Nanobody edits against a winged helix-turn-helix protein

The target was a winged helix-turn-helix domain-containing protein from Bacteroides.

Target sequence: MEIHLANLRYVYDSHEFYVDDRKIQVRPQSASLLLLFLKAPYYTVTKEEIISSLWRQGDSNAGDRVRRALSDLRAFFRENSVNLSIESSGYVHSLAVLKR

Starting nanobody, numbered sequentially along the chain: QVQLVESGGGLVQAGGSLRLSCAASESIFSISIVGWFRQAPGPEREFVATIRWGDGRTYYRNSVKGRFTISRDNAKNTVYLQMNNMKPEDTAVYYCAAFKPSEIPGSLGFDYWGQGTQVTVSS

Predicted complex (target, then binder):
Amino acid sequence: MEIHLANLRYVYDSHEFYVDDRKIQVRPQSASLLLLFLKAPYYTVTKEEIISSLWRQGDSNAGDRVRRALSDLRAFFRENSVNLSIESSGYVHSLAVLKR
Amino acid sequence: QVQLVESGGGLVQAGGSLRLSCAASESIFSISIVGWFRQAPGPEREFVATIRWGDGRTYYRNSVKGRFTISRDNAKNTVYLQMNNMKPEDTAVYYCAAFKPSEIPGSLGFDYWGQGTQVTVSS
């Protein structure tokens, strides 16, 4: 079983990520966040879902941690030529396919 | 033009209960994340509870867990917030919101907000 979005592919059985069919390494936090997006309906998640998934609790610093995790995932997309962006609107964040 | 309409607000004594309702003027909830937010005197609207309409998963602000319950009624296109054991710090204008994702990959969704309903908890 696989998830395929843009040029990114995830293989459930092996927990491996591929970009343009080349295996890539993903830092643990970015992998968890990316999977949260990929498994979510319409690739859309809330801030609270990110917090619950990554850290199990919210505190006064949770907003800063969410922003940092999203920034790190955006950097991962750029570094690995992944044709995805993270679009934010109000309380939700969505993966979107980049237009080329 | 889609509208979200909150009802059920009012004055309640500490320890009491209120139930808020939010109905949409059109069927927009089915793929949405729907929730309640509140704004007390002060700068910002804060998250209270959300529900994913499709599978019913819920999330709560820590300070309301065990006291507040968000629920949905698919037939009435309505979301509810049951507020029990209310405290003066729950006093706020409560807003309903629906975050509807786009069904077209790569397109943006849309956020819907209600006008708000006042909830006041006296000590």

All structures here were predicted, and the binding outcomes were computed from them rather than measured.

The first mutant carried F99Y and E103S in the binder's CDR3, where F99 had rested against target Y91 and V92, and E103 against target Y42. Our calculations indicated that the pair favored complex formation, and it became the current lead. Y99 kept the old contacts, reached target T44 and formed a backbone hydrogen bond to target Y91, as did binder I33 and A97. S103 made no lasting contact. Better seating of target Y91 may explain the gain, though neither edit was tested alone.

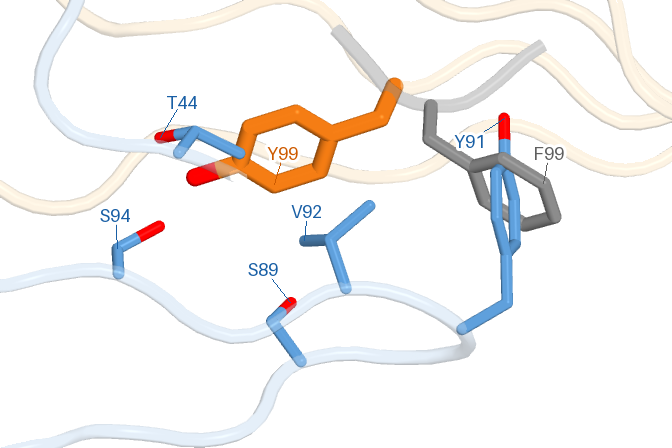
F99Y near target T44, Y91 and V92, with the old side chain gray, the new one orange and target residues blue. These views use one predicted model apiece and draw its polar contacts as dashes; the text follows the consensus of the predictions, so the two can differ.

A97M and L108N followed in CDR3. A97 had packed against and hydrogen-bonded to target Y91, while L108 had touched target E87. Owing to these edits, the modelled complex weakened, and they were dropped. N108 still met E87, but M97 left Y91, and binder I33 and A98 lost their backbone bonds to it. Methionine probably crowded the space for this tyrosine.

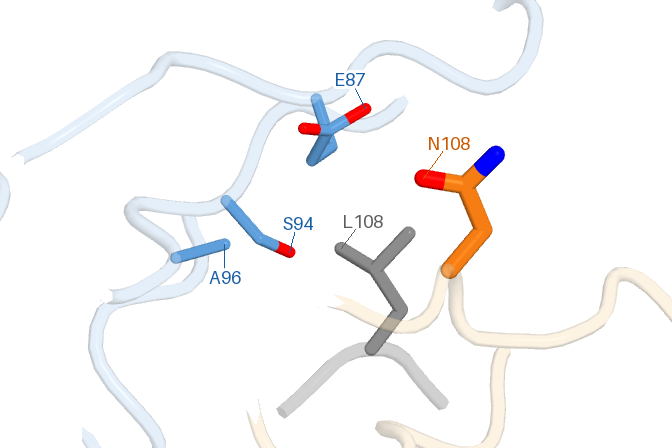
L108N beside target E87, S94 and A96.

I33L in CDR1 was paired with Y99S. Both original residues had held target Y91, and I33 also touched target T46. With these edits applied, predicted binding was greatly reduced, and the current lead stood. No reliable binding mode emerged, plausibly because serine could not replace the broad surface of an aromatic ring.

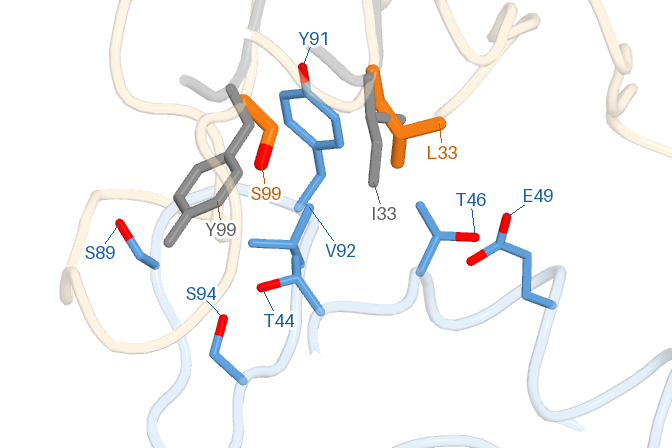
I33L and Y99S, overlaid on the earlier pose, near target T46, Y91 and V92.

The CDR3 edits S102F and D111L replaced a serine that grazed target Y42 and an aspartate hydrogen-bonded to target S89. Calculations indicated that they favored association, making this mutant the current lead. F102 remained marginal, whereas L111 packed against target Y91. Binder Y99 gained contact with target S89, and binder P105 with target Y43. Nonpolar cover for Y91 was probably worth more than the aspartate's bond.

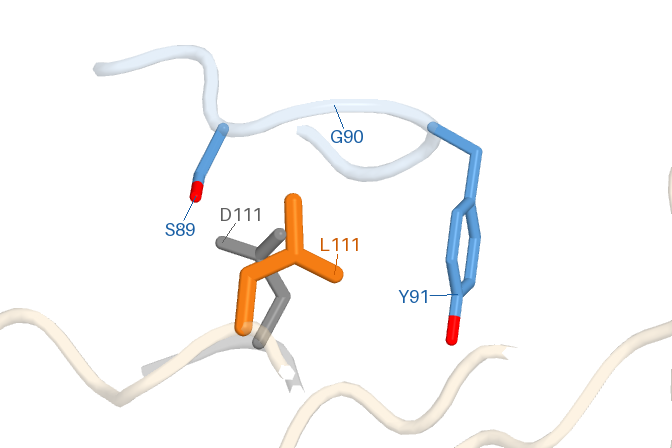
D111L beside target S89, G90 and Y91.

R52Y and Y59H altered CDR2. R52 had bonded to the backbone of target T44 and formed a salt bridge with target E49, while Y59 lay against target E48, E49 and S52. The edits weakened the predicted complex severely and were discarded. The binder could not be placed with confidence, possibly because tyrosine lacked the charge to pair with E49.

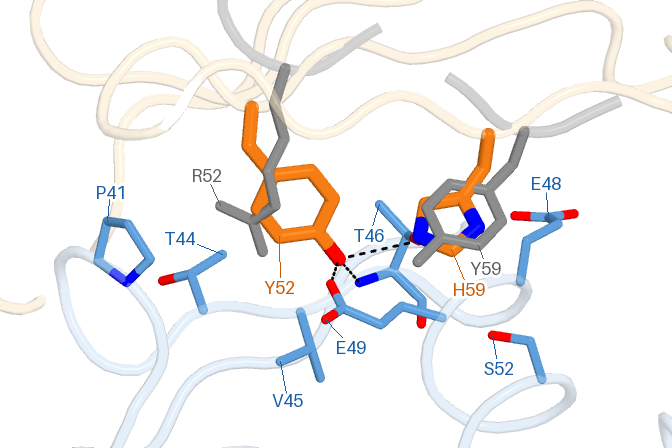
R52Y and Y59H near target T44, E48, E49 and S52.

R52S and Y99S changed the same arginine and the tyrosine that touched target T44, S89, Y91, V92 and S94. With both applied, expected binding fell sharply, and neither was kept. No dependable arrangement was found, and the serines were probably too short to reach the former partners.

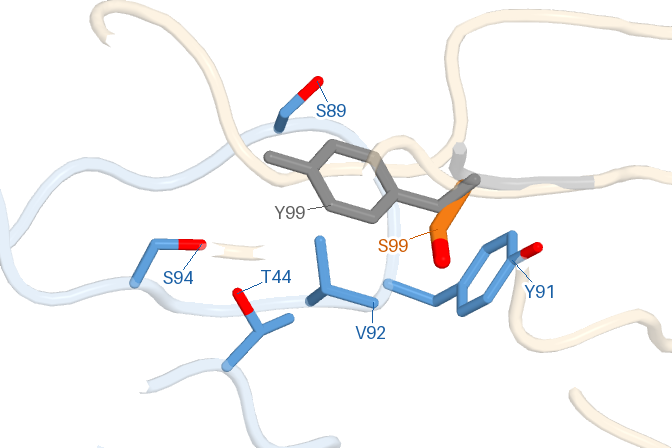
Y99S, overlaid on the earlier pose, near target T44, Y91 and V92.

V34W in CDR1 came with P105F in CDR3. V34 had brushed target Y91, and P105 had rested on target Y43. Our calculations indicated that the pair disfavored complex formation, so it was set aside. F105 still met Y43, but W34 had no stable contact. Binder A97 and A98 lost their bonds to Y91, and binder I31 left target Y42, suggesting that added bulk had distorted the loops.

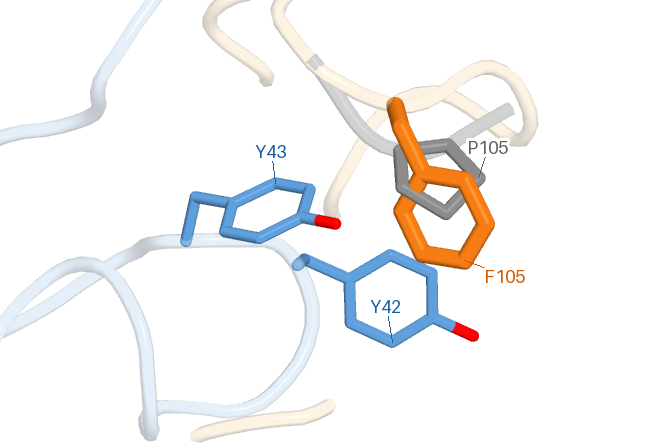
P105F beside target Y42 and Y43.

Next came G106D and L111R in CDR3. G106 had shared a backbone hydrogen bond with target V97, and L111 had covered target Y91. Owing to these edits, the modelled complex weakened greatly, leaving the current lead in place. The binder shifted, D106 made a backbone bond to target S89, R111 found no steady partner, and binder I33 and A97 lost their bonds to Y91. A long, charged side chain was probably a poor substitute for leucine beside that ring.

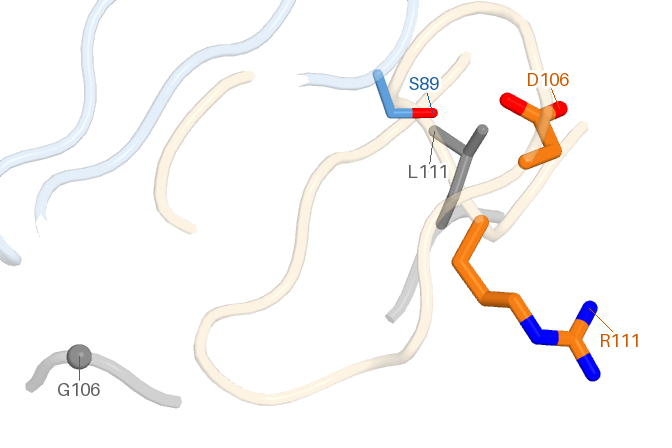
G106D and L111R near target S89, with the old binder overlaid on the new pose.

G35E and R52G replaced a CDR1 glycine at the fringe of target Y91 and the arginine linking target T44 and E49. With them applied, predicted binding was much reduced, and both were rejected. No credible docking remained. The lost salt bridge, a carboxylate crowding Y91, or both could have been responsible.

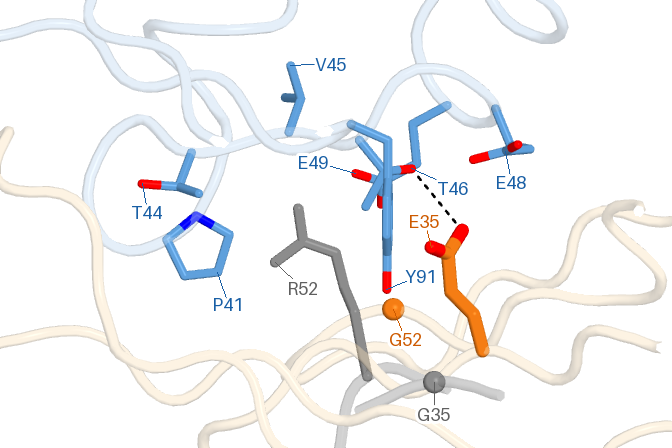
R52G and G35E near target T44, E49 and Y91.

Y59F and G106A changed the ring lying against target E48, E49 and S52 and the glycine bonded to target V97. Calculations indicated that they were roughly neutral toward complex formation, and the current lead was retained. F59 still touched target E49 and S52, while A106 only skimmed target A96 and V97. Neither the hydroxyl nor the glycine's bond seemed essential.

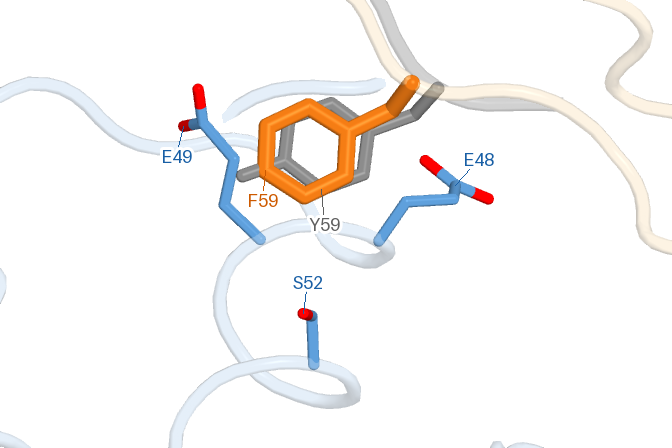
Y59F beside target E48, E49 and S52.

I31Q in CDR1 was combined with G106T. I31 had packed against target Y42, and G106 had bonded to target V97. Owing to the pair, the predicted complex strengthened, and this mutant became the current lead. Q31 kept the packing and added a hydrogen bond to Y42. T106 made no lasting contact, but binder P105 took over the backbone bond to V97. The glutamine amide probably suited the partly polar tyrosine, although the rearranged CDR3 may also have contributed.

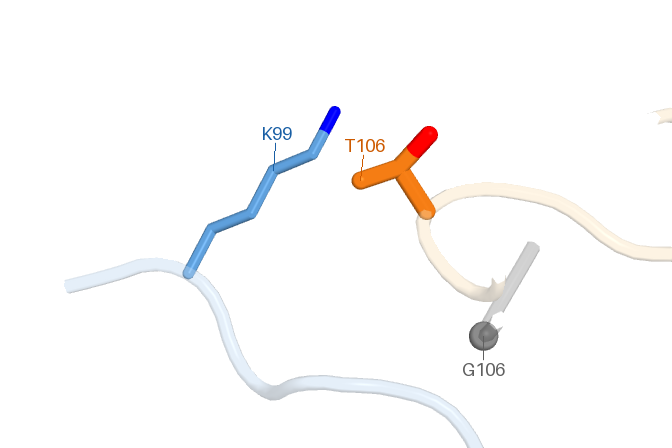
G106T near target K99, with the old binder overlaid on the new pose.

R52K and P101A replaced the arginine bound to target T44 and E49 and a CDR3 proline resting on target Y42. With these applied, computed binding dropped steeply, and the mutant was abandoned. Its placement was uncertain. Lysine kept the charge but perhaps could not bridge two partners as arginine's branched tip had, and losing the proline may have mattered as much.

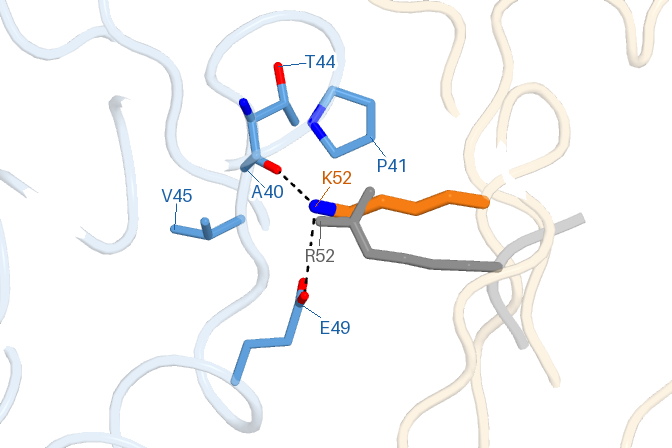
R52K near target T44, V45 and E49.

P101A was then paired with S103A, at a serine that only grazed target Y42. Our calculations indicated that this strongly disfavored complex formation, and the current lead stayed. A101 still touched Y42, A103 had no steady contact, and binder N62 gained a bond to the backbone of target G58. These contacts did not explain the loss, though proline's rigidity may have supported the loop.

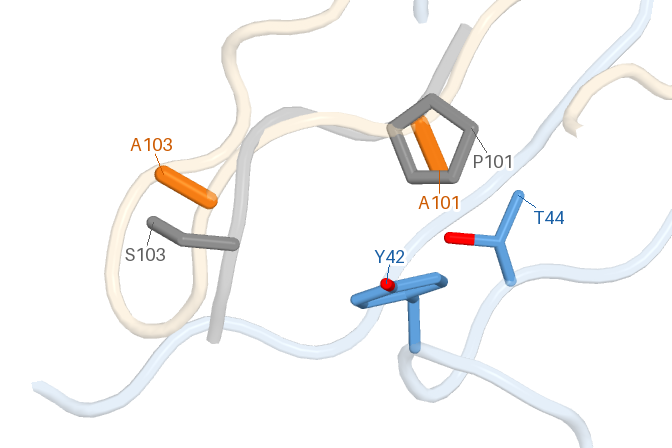
P101A and S103A beside target Y42 and T44.

T106A and L108I changed a threonine without a stable partner and the leucine against target E87. The modelled complex stayed about as strong as before, and the edits were not adopted. A106 brushed target L95, A96 and V97, and I108 left E87. Binder P105 lost target Y43 and V97, while binder I104 gained target Y42. This stretch of CDR3 apparently could trade contacts at little cost.

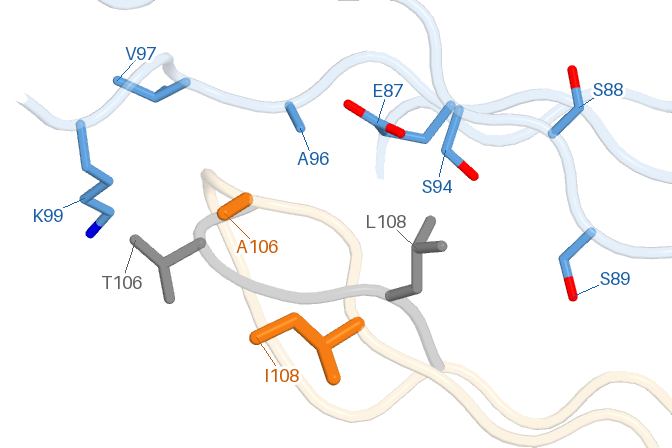
T106A and L108I near target E87, A96 and V97.

A97H and Y99E altered two residues that packed against target Y91 and made backbone bonds to it. With both applied, predicted binding was far weaker, and they were discarded. No trustworthy complex emerged, probably because histidine crowded the site, glutamate could not stand in for an aromatic ring, or both.

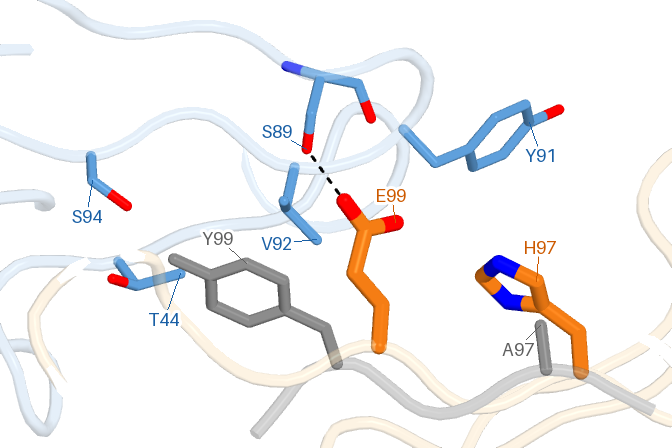
Y99E and A97H near target T44, Y91 and V92.

R52G and S103G removed the side chain joining target T44 and E49 and one that skimmed target Y42. Calculations indicated that association was heavily disfavored, so the current lead remained. The binder had no well-defined position, as in every mutant lacking R52, which suggested that the arginine's bonds mattered.

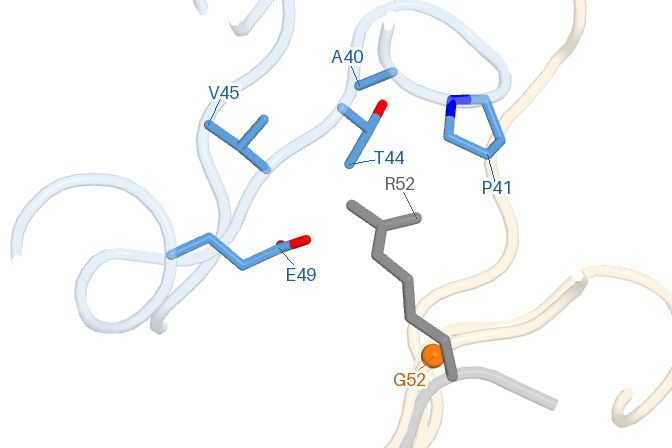
R52G near target T44, V45 and E49.

A97L and S103I enlarged the alanine against target Y91 and the serine near target Y42. Owing to these edits, the predicted complex weakened drastically, and neither was carried forward. No reliable contacts could be assigned, but crowding at binder position 97 would also fit the methionine and histidine results.

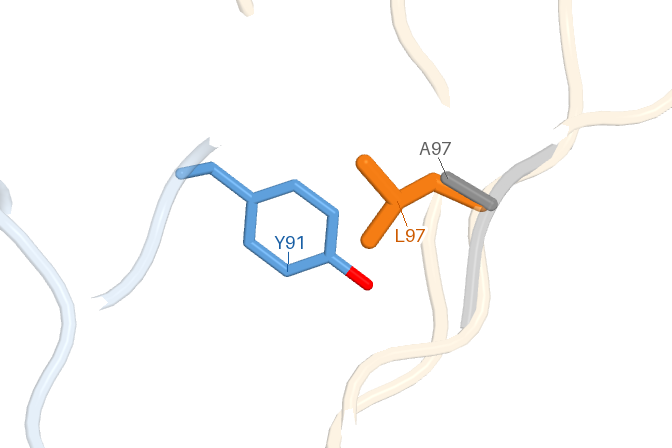
A97L, overlaid on the earlier pose, beside target Y91.

The best design overall carried I31Q, F99Y, S102F, E103S, G106T and D111L. Its interface was modelled with confidence, and its predicted binding was far better than that of the starting nanobody.

Final sequence: QVQLVESGGGLVQAGGSLRLSCAASESIFSQSIVGWFRQAPGPEREFVATIRWGDGRTYYRNSVKGRFTISRDNAKNTVYLQMNNMKPEDTAVYYCAAYKPFSIPTSLGFLYWGQGTQVTVSS

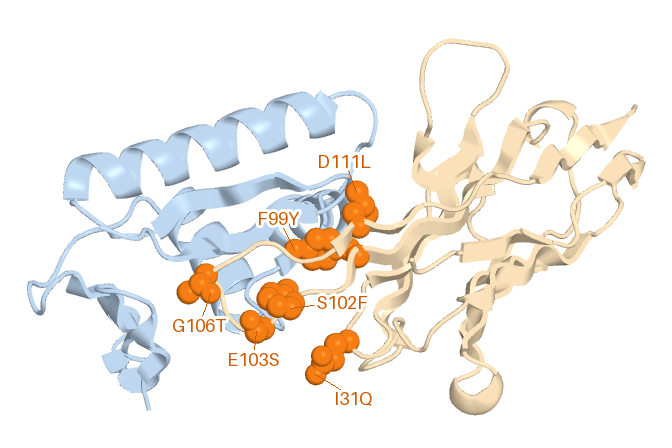
The final complex, with the target pale blue, the binder pale orange and side chains differing from the start as orange spheres.

The predictions favored a binder that enclosed target Y91, using a tyrosine at 99, a small alanine at 97, nonpolar I33 and L111, framework F37 and W113, and backbone bonds from residues 33 and 97 to 99. They also favored arginine at binder position 52 for target T44 and E49, tyrosine or phenylalanine at 59, and glutamine at 31 with proline at 101 against target Y42. Binder positions 106 and 108 tolerated some uncharged replacements. Since all edits came in pairs, these individual preferences remained inferences. On that basis, the changes to avoid were bulk at 97, a small or acidic residue at 99, arginine at 111, and replacement of R52 or P101.